# Side-chain swaps in a minibinder against a Verrucomicrobiota metallopeptidase family protein

The surface covered by the binder was built from target helices and their neighbouring loops, and it mixed nonpolar side chains with a few charged ones. The target was a metallopeptidase family protein from a Verrucomicrobiota bacterium, and the minibinder was 74 residues long. Every structure and binding outcome here was computed, and none was measured.

Target sequence: MKTDLHRLAAESVRHIRSRLPAELRSASEPVVTLYQDVPDPAVLQQGFEPDLLGLFEGASRMEADPISSDSPPRIILYLENLWNLAGGDPKIFAEEVRTTYLHELGHFLGFDEDDLMMRNLD

Starting binder: MRELRRKLSIQAEFIAAIDDPGIKSHFLEMFAKRLAELGITDEESERLIAGFSPETREEFRAYYRGFQELERRR

Modelled complex:
């Protein structure tokens, strides 16, 4: 079951990335995608909700120095939370993965939610 | 300067590539706010959004004019 969710999510992310314009795909190439079941305790201690769908960690493209980064930028997708949101429907799951991935990718690209709507879109 | 324009162009391309109207609107609002804060001219903003659908361009303009007004009051 968990292996199937990882494969479905990875396929969805690969599909999304293949549809990105070439310059955007190249610009986001450094971003690592990670797959977890649910947020770990360290993330919860930062104040995130247990049903969090995704998280961007690391320096955004606007802030990043490509040479000096010790931790690569990363998007974490929380697959059990996404599956629960999708009600066990694989098509809806793929759609929720797409939505969440694009939202977190926006953070890497320098869209700053701190000024507008912190944590409100998820 | 060239780096800023390139970053803004990439952000515009990202918005244009979004199919979901809610996600698109969310990033569009943030983009409009950022351009107003930077003092981007109306002419330059129109060049950045030239690739948007007519509906998305109108939505951008509504956000952008609102944020421009707020910047003038500062």
């Amino acid at each position: 079951m968990k292996t199937d969710l990882h494969r479905l999510a990875a396929e969805s992310v690969r599909h999304i990335r293949s549809r990105l314009p070439a310059e955007l795909r190249s610009a986001s190439e450094p971003v690592v995608t990670l797959y977890q079941d649910v947020p770990d305790p360290a993330v919860l201690q930062q104040g995130f909700e247990p049903d969090l769908l995704g998280l961007f960690e690391g320096a955004s493209r606007m802030e990043a120095d490509p040479i000096s980064s010790d931790s690569p930028p990363r998007i974490i997708l929380y697959l059990e939370n996404l599956w629960n949101l999708a009600g066990g429907d694989p098509k809806i799951f793929a759609e929720e993965v797409r939505t969440t991935y694009l939202h977190e990718l926006g953070h890497f690209l320098g869209f700053d939610e701190d000024d507008l709507m912190m944590r409100n879109l998820d | 300067m060239r780096e800023l324009r390139r970053k803004l162009s990439i952000q515009a391309e990202f918005i244009a590539a979004i199919d979901d109207p809610g996600i698109k609107s969310h990033f569009l609002e943030m983009f409009a706010k950022r351009l107003a804060e930077l003092g981007i001219t109306d002419e330059e903003s129109e060049r950045l959004i030239a690739g948007f659908s007519p509906e998305t361009r109108e939505e951008f303009r509504a956000y952008y004019r609102g944020f421009q007004e707020l910047e003038r009051r500062r």

In the starting model, the binder's first helix placed I10 against target E23 and A27, and F14 among target L24, L102, L105, G106, L109 and F111. Its second helix brought F27 against target H103, G106 and F111. Each mutant was compared with the parent, meaning the best design up to that point, and its swaps were carried forward only if it became the new parent.

## I23F/E29D/F31Y

In the I23F/E29D/F31Y mutant, the predicted interaction with the target was roughly preserved. Binder F23 kept isoleucine's contact with target T99 and also reached L102 and H103. Binder Y31 lay against target F111 as phenylalanine had, and position 29 made no lasting contact in either form. The wider coverage brought no evident gain, so the starting design remained the parent.

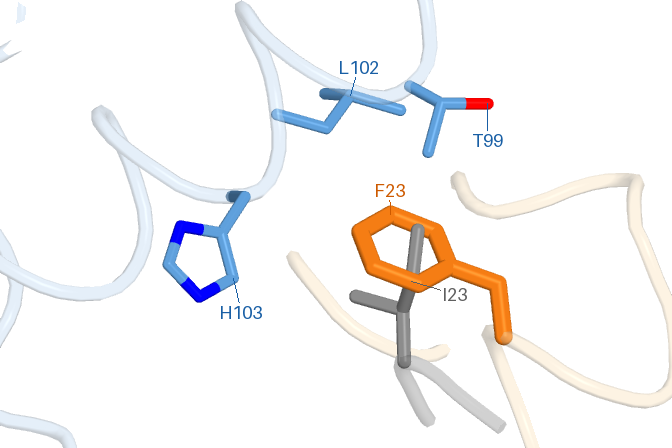
I23F near target T99, L102 and H103, with the old side chain gray, the new one orange and target residues blue. Dashes in these pictures mark polar contacts in a single prediction; only those that persist from model to model count as bonds in the text.

## Q11M/I23L/K33R

The Q11M/I23L/K33R mutant's modelled grip was tighter than before. Binder Q11 had hydrogen-bonded to the backbone of target L109 and touched F111, whereas methionine lay along L109, G110 and F111. Binder position 23 moved from target T99 to L102, and R33 formed a salt bridge with target D112 where lysine had made no stable contact. Either the nonpolar contacts or the new charge pair could have helped. This mutant became the parent.

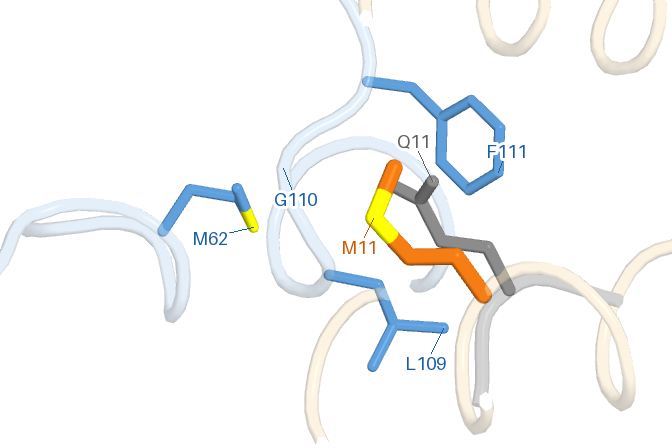
Q11M with target M62, L109, G110 and F111.

## R6K/I10F/H26Y

The change R6K/I10F/H26Y loosened the binder's predicted hold. Binder I10 had rested on target L24 and A27, but phenylalanine met E23, A27 and R61, and binder M11 lost target L109 and G110. Binder Y26 made fuller contact with target H103, while K6 lost arginine's faint touch on target E23. The ring at position 10 may have fitted poorly, although no swap was tested separately.

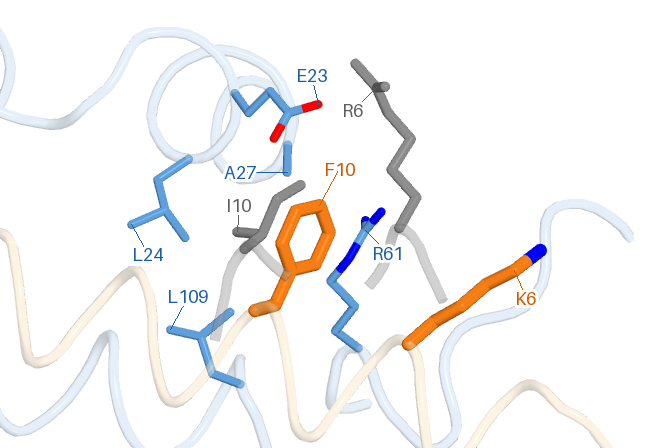
I10F and R6K with target E23, L24, A27, R61 and L109.

## L8F/I10R/E13G

Introducing L8F/I10R/E13G gave looser predicted binding. The mutant could not be placed reliably, so its contacts were unknown. In the parent, binder L8 had grazed target M62, I10 had covered target L24 and A27, and E13 had sat near the like-charged target E23. Putting a charge on a nonpolar patch and a flexible glycine in a helix were both plausible costs.

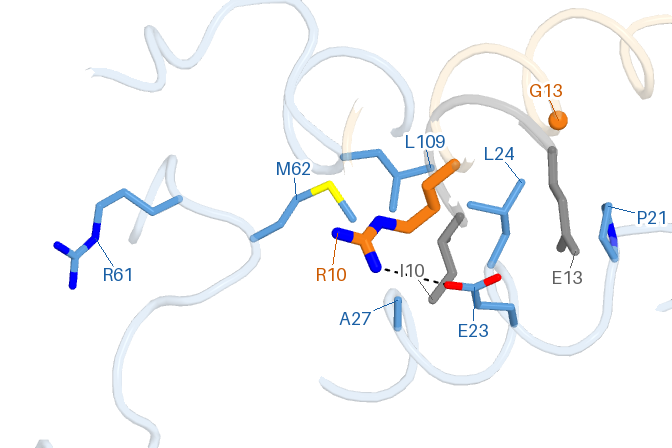
I10R and E13G with target P21, E23, L24, A27 and R61.

## F14E

In the presence of F14E, predicted binding appeared diminished. Of the broad nonpolar patch that phenylalanine had covered, glutamate kept only target L24, and it formed a salt bridge with target R61. The binder shifted, with its K7 losing target R61 and its I10 losing target L24. The salt bridge apparently could not compensate for leaving the leucine-rich surface.

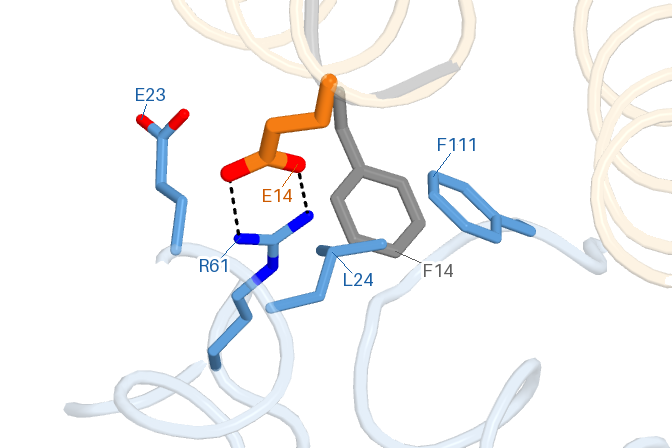
F14E with target E23, L24, R61 and F111, the old binder laid onto the new pose.

## I10R/F14L/R33L

In the I10R/F14L/R33L mutant, the computed interaction was greatly weakened, and no dependable binding arrangement emerged. The swaps put a charge where binder I10 had met target L24 and A27, shrank the nonpolar side chain at binder position 14, and removed the arginine that had paired with target D112. This mutant alone could not show which mattered.

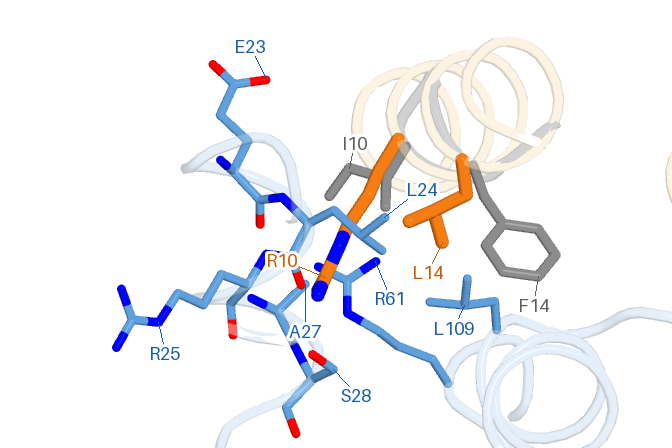
F14L and I10R with target E23, L24, A27, R61 and L109, the mutant laid onto the parent's pose.

## E13Q/H26N/M30Q

The E13Q/H26N/M30Q mutant was predicted to grip more tightly than the parent. Binder Q13 hydrogen-bonded to target E23, replacing a close approach of negative charges. Binder Q30 kept methionine's contact with target F111 and added a hydrogen bond to the backbone of D112, while N26 gave up a marginal contact with target H103.

Salt bridges also appeared from binder R6 to target E23 and from binder D19 to target R98. Better polar matching probably contributed, though no single swap could be credited. This mutant became the parent.

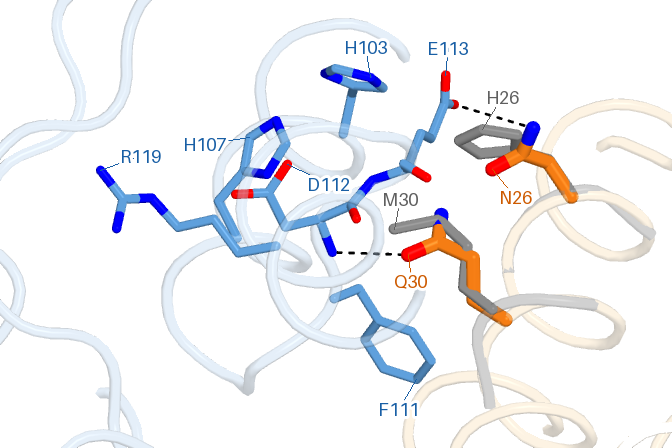
M30Q and H26N with target H103, H107, F111 and D112.

## L4P/K7Y/F27K

With L4P/K7Y/F27K, the modelled hold became looser. Binder Y7 still touched target R61 and M62 and now reached L109, to whose backbone its hydrogen bond moved from that of R61. Binder K27 kept target F111 but lost G106, and P4 lost a slight contact with target M62. A helix-disrupting proline or a lysine on nonpolar surface may have outweighed the tyrosine's added reach.

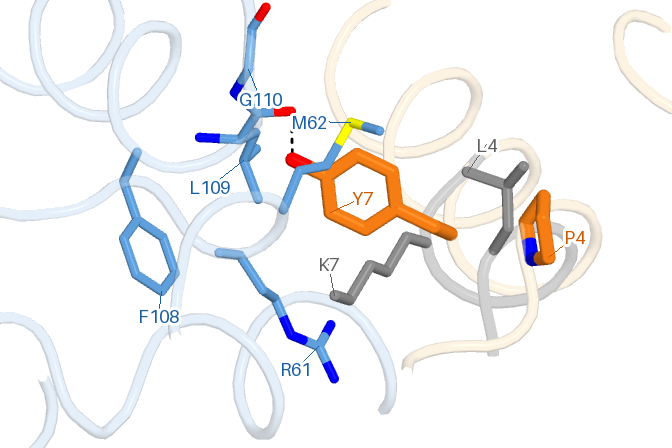
K7Y and L4P with target R61, M62, L109 and G110.

## E37D

Introducing E37D left predicted binding about steady. Neither glutamate nor aspartate at this position in the binder's second helix had a persistent target contact, so shortening the side chain while keeping its charge seemed to matter little. The parent was retained.

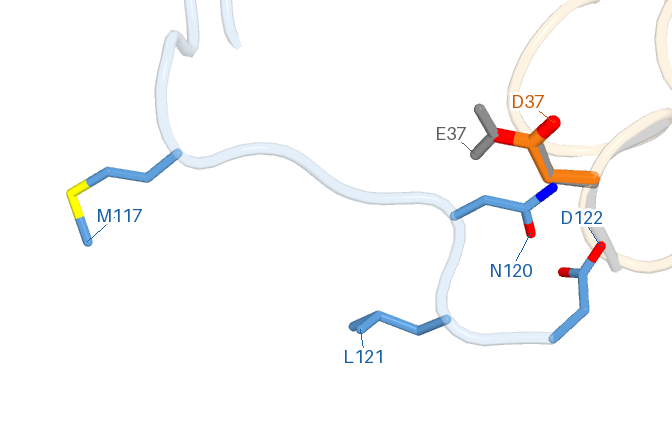
E37D with target M117, N120, L121 and D122.

## N26H/F27W/F31L

With N26H/F27W/F31L present, predicted binding appeared sharply diminished. Binder W27 kept target G106 and F111 and added H107, while position 26 stayed out of contact and position 31 still only brushed target F111. The binder shifted, breaking the hydrogen bonds from its K7 and Q30 to the backbones of target R61 and D112, respectively. The larger ring may have displaced it, but the other swaps could also have contributed.

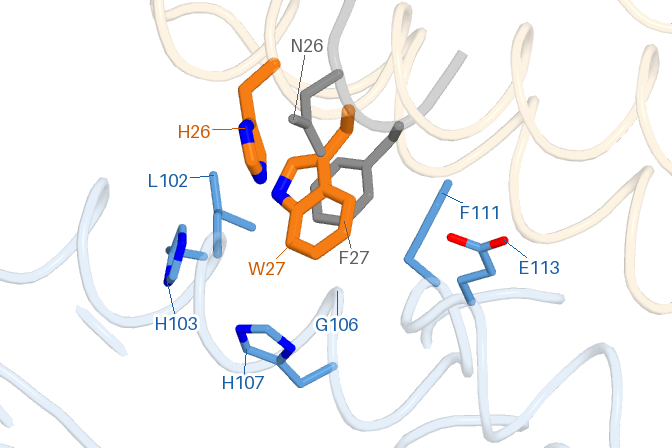
F27W and N26H with target H103, G106, H107 and F111.

## I10R

In the I10R mutant, the predicted interaction was greatly weakened. Isoleucine had lain against target E23, L24 and A27, whereas arginine made only a salt bridge with E23. The binder shifted, its R6 lost its own bridge to target E23, and its K7 left target R61. Position 10 seemed to need a close nonpolar fit that a charge pair could not replace. That may also explain the earlier mutants containing I10R.

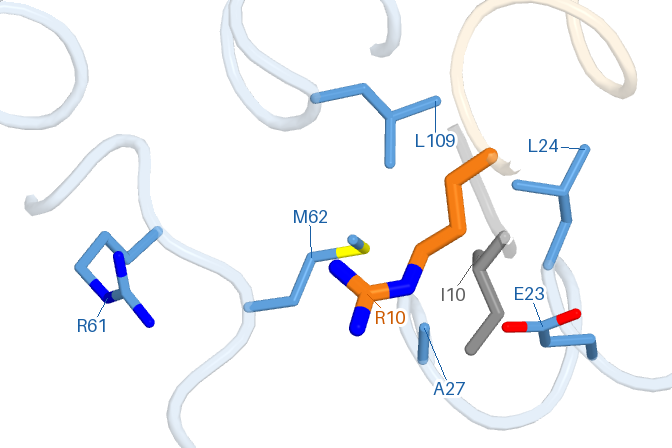
I10R with target E23, L24, A27 and R61.

## A17R

The A17R mutant's computed grip was far looser than before, and its position on the target was uncertain. Binder A17 had sat against target P21. There may have been too little room for a long, charged side chain, though no reliable contacts were available to confirm this.

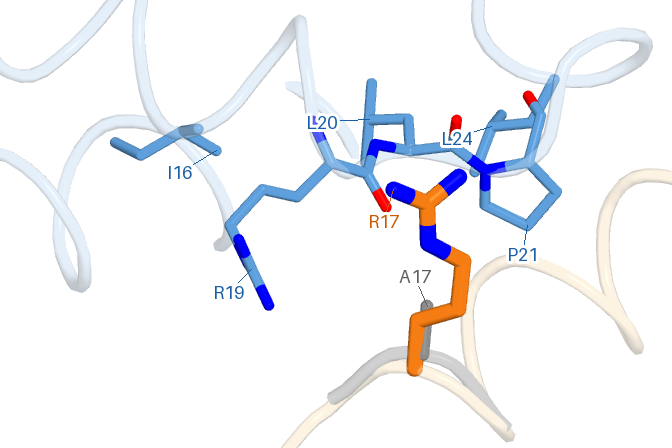
A17R with target R19, L20, P21 and L24, the mutant laid onto the parent's pose.

## M11L/D20Y/F27L

The change M11L/D20Y/F27L made the predicted hold looser. Binder L11 kept target F111 and exchanged M62 for L109. Binder Y20 hydrogen-bonded to target E95 and covered T99 and L102, where aspartate had only skimmed T99. However, binder L27 lost target G106, and binder D19 lost its salt bridge with target R98. Those losses may have outweighed the new loop contacts.

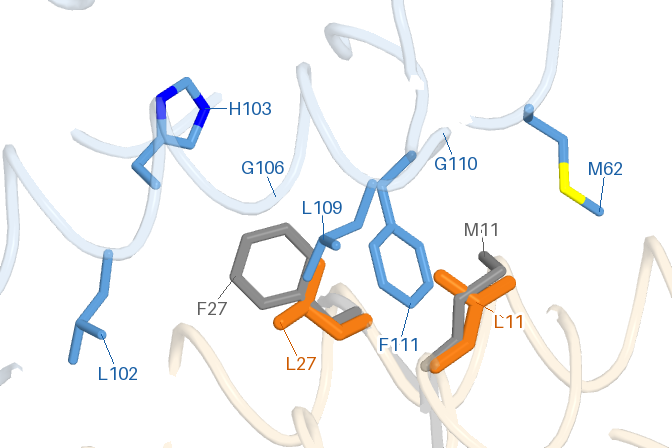
M11L and F27L with target M62, G106, L109 and F111.

## K7R/Q13E/L23A

Introducing K7R/Q13E/L23A gave much looser modelled binding. Binder R7 kept the hydrogen bond to the backbone of target R61 and added another to that of M62. Binder E13 touched target P21 but lost glutamine's hydrogen bond to E23, and A23 lost leucine's light contacts with target T99, L102 and H103. Restoring an acid near target E23 was a plausible cost, as was trimming the leucine.

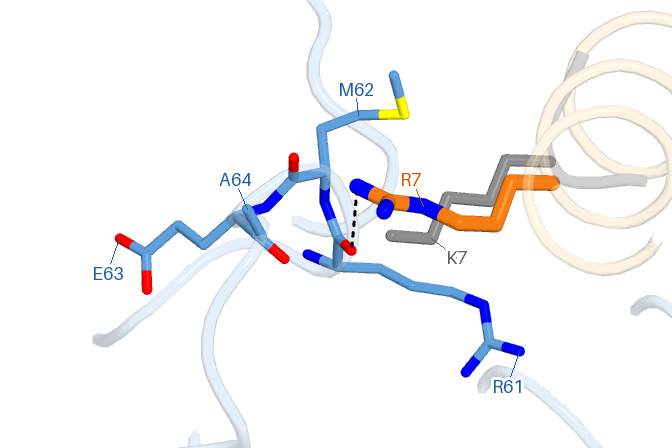
K7R with target R61, M62, E63 and A64.

## I10Y/D19W/F27I

In the presence of I10Y/D19W/F27I, predicted binding appeared greatly diminished, with no trustworthy placement. The swaps put a bulky ring at the binder position facing target L24 and A27, removed the acid paired with target R98, and took away the ring against target G106 and F111. Any of these could have been responsible.

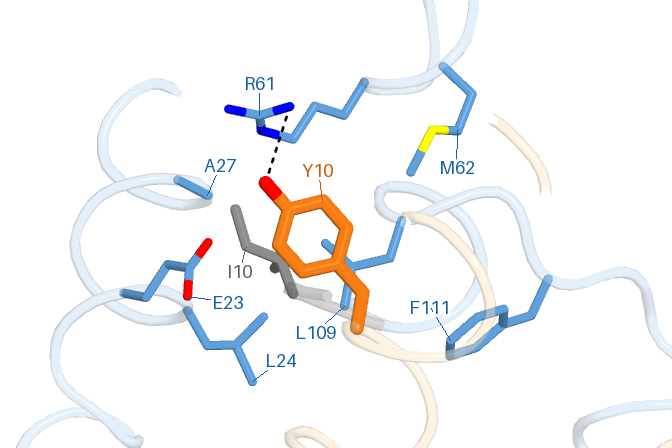
I10Y with target E23, L24, A27 and L109.

## I10A/F27A/R33L

In the I10A/F27A/R33L mutant, the computed interaction was severely weakened, and the complex could not be modelled with confidence. Binder R33 had no lasting target contact in this parent. Suspicion therefore fell on the alanines, which removed nonpolar bulk facing target L24 and A27 from one binder helix and facing target G106 and F111 from the other.

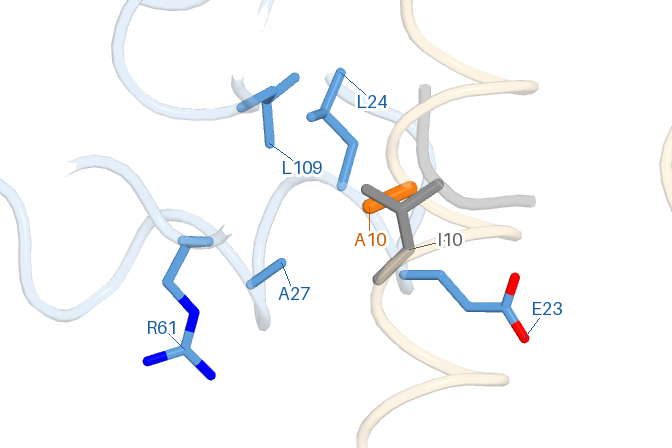
I10A with target E23, L24, A27 and L109.

## K7M/F27N/R33V

The K7M/F27N/R33V mutant's predicted grip was looser than the parent's. Binder M7 kept target M62 but lost R61, including the backbone hydrogen bond. Binder N27 kept target F111 but lost G106, and position 33 remained out of contact. As with lysine and leucine at position 27, a side chain that did not reach target G106 accompanied the decline, though again among other swaps.

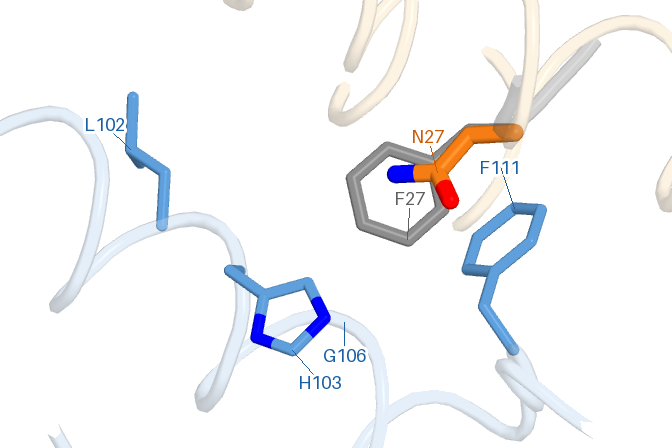
F27N with target L102, H103, G106 and F111.

## F14L

The change F14L made the binder's predicted hold far tighter. Leucine kept phenylalanine's contacts with target L24, L102, L105, L109 and F111, giving up only G106. Binder I10 gained target L109, and binder Q13 gained target P21 and a hydrogen bond to the backbone of L24, although binder K7 lost target R61.

The smaller nonpolar side chain may have let the first helix settle more snugly. The earlier decline with I10R/F14L/R33L thus probably arose from the accompanying swaps. This mutant became the parent.

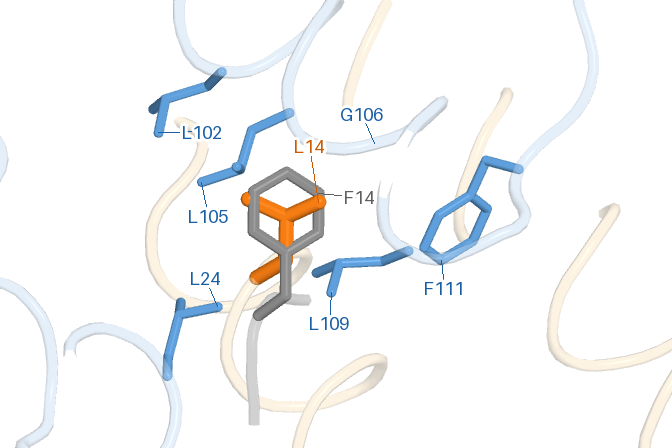
F14L with target L24, L102, L105, G106, L109 and F111.

## M11L/L14R/E37R

Introducing M11L/L14R/E37R led to far looser predicted binding. Binder R14 kept target L24 but left L102, L105, L109 and F111 for a salt bridge with E23, and the binder adopted a different pose. Binder L11 added target G110 to its F111 contact, while position 37 stayed clear of the target. As with F14E, a charge at position 14 seemed incompatible with the nonpolar patch.

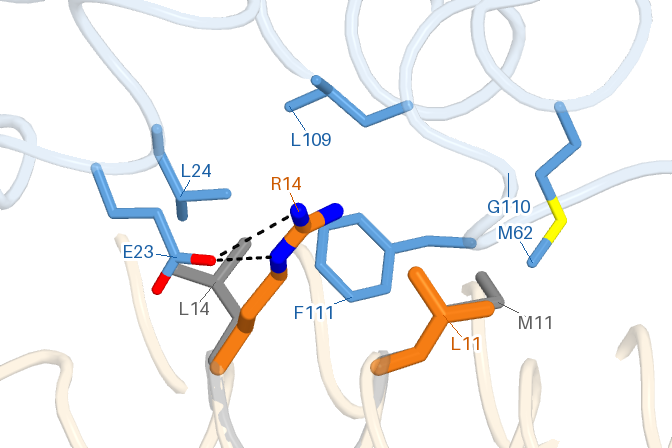
L14R and M11L with target E23, L24, L109, G110 and F111, the old binder laid onto the new pose.

## The resulting design

The best design was the F14L mutant, which carried Q11M/E13Q/F14L/I23L/H26N/M30Q/K33R relative to the start. It was predicted to bind far better than the starting binder, and its interface was modelled with confidence.

Best design: MRELRRKLSIMAQLIAAIDDPGLKSNFLEQFARRLAELGITDEESERLIAGFSPETREEFRAYYRGFQELERRR

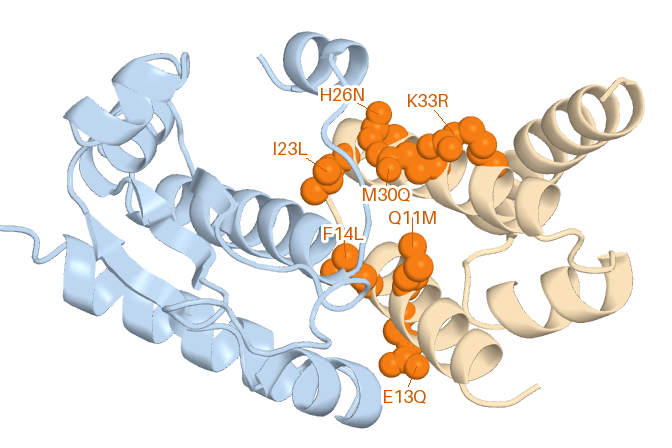
The whole complex, with the target pale blue, the binder pale orange and side chains that differ from the start as orange spheres.

## What the predictions favored on this target

The predictions favored a well-fitted nonpolar core. Binder position 14 did best as leucine, set among target L24, L102, L105, L109 and F111. Position 10 did best as isoleucine against target L24 and A27, and position 17 preferred alanine to arginine. Every mutant replacing binder F27, which covered target H103, G106 and F111, fared worse, though that position was never changed alone. Binder M11 and I15 added further nonpolar cover on target F111.

Around this core, the favored design matched polar partners. Binder R6 and a neutral Q13 engaged target E23, binder D19 paired with target R98, and binder Q30 and R34 hydrogen-bonded to the backbones of target D112 and G110, respectively. These contacts were not tested individually.

The predictions disfavored charges at binder positions 10 and 14 even when they formed salt bridges, and arginine at 17. On weaker evidence from combined swaps, they also argued against an acid at 13, a ring or alanine at 10, and either enlarging or shrinking F27.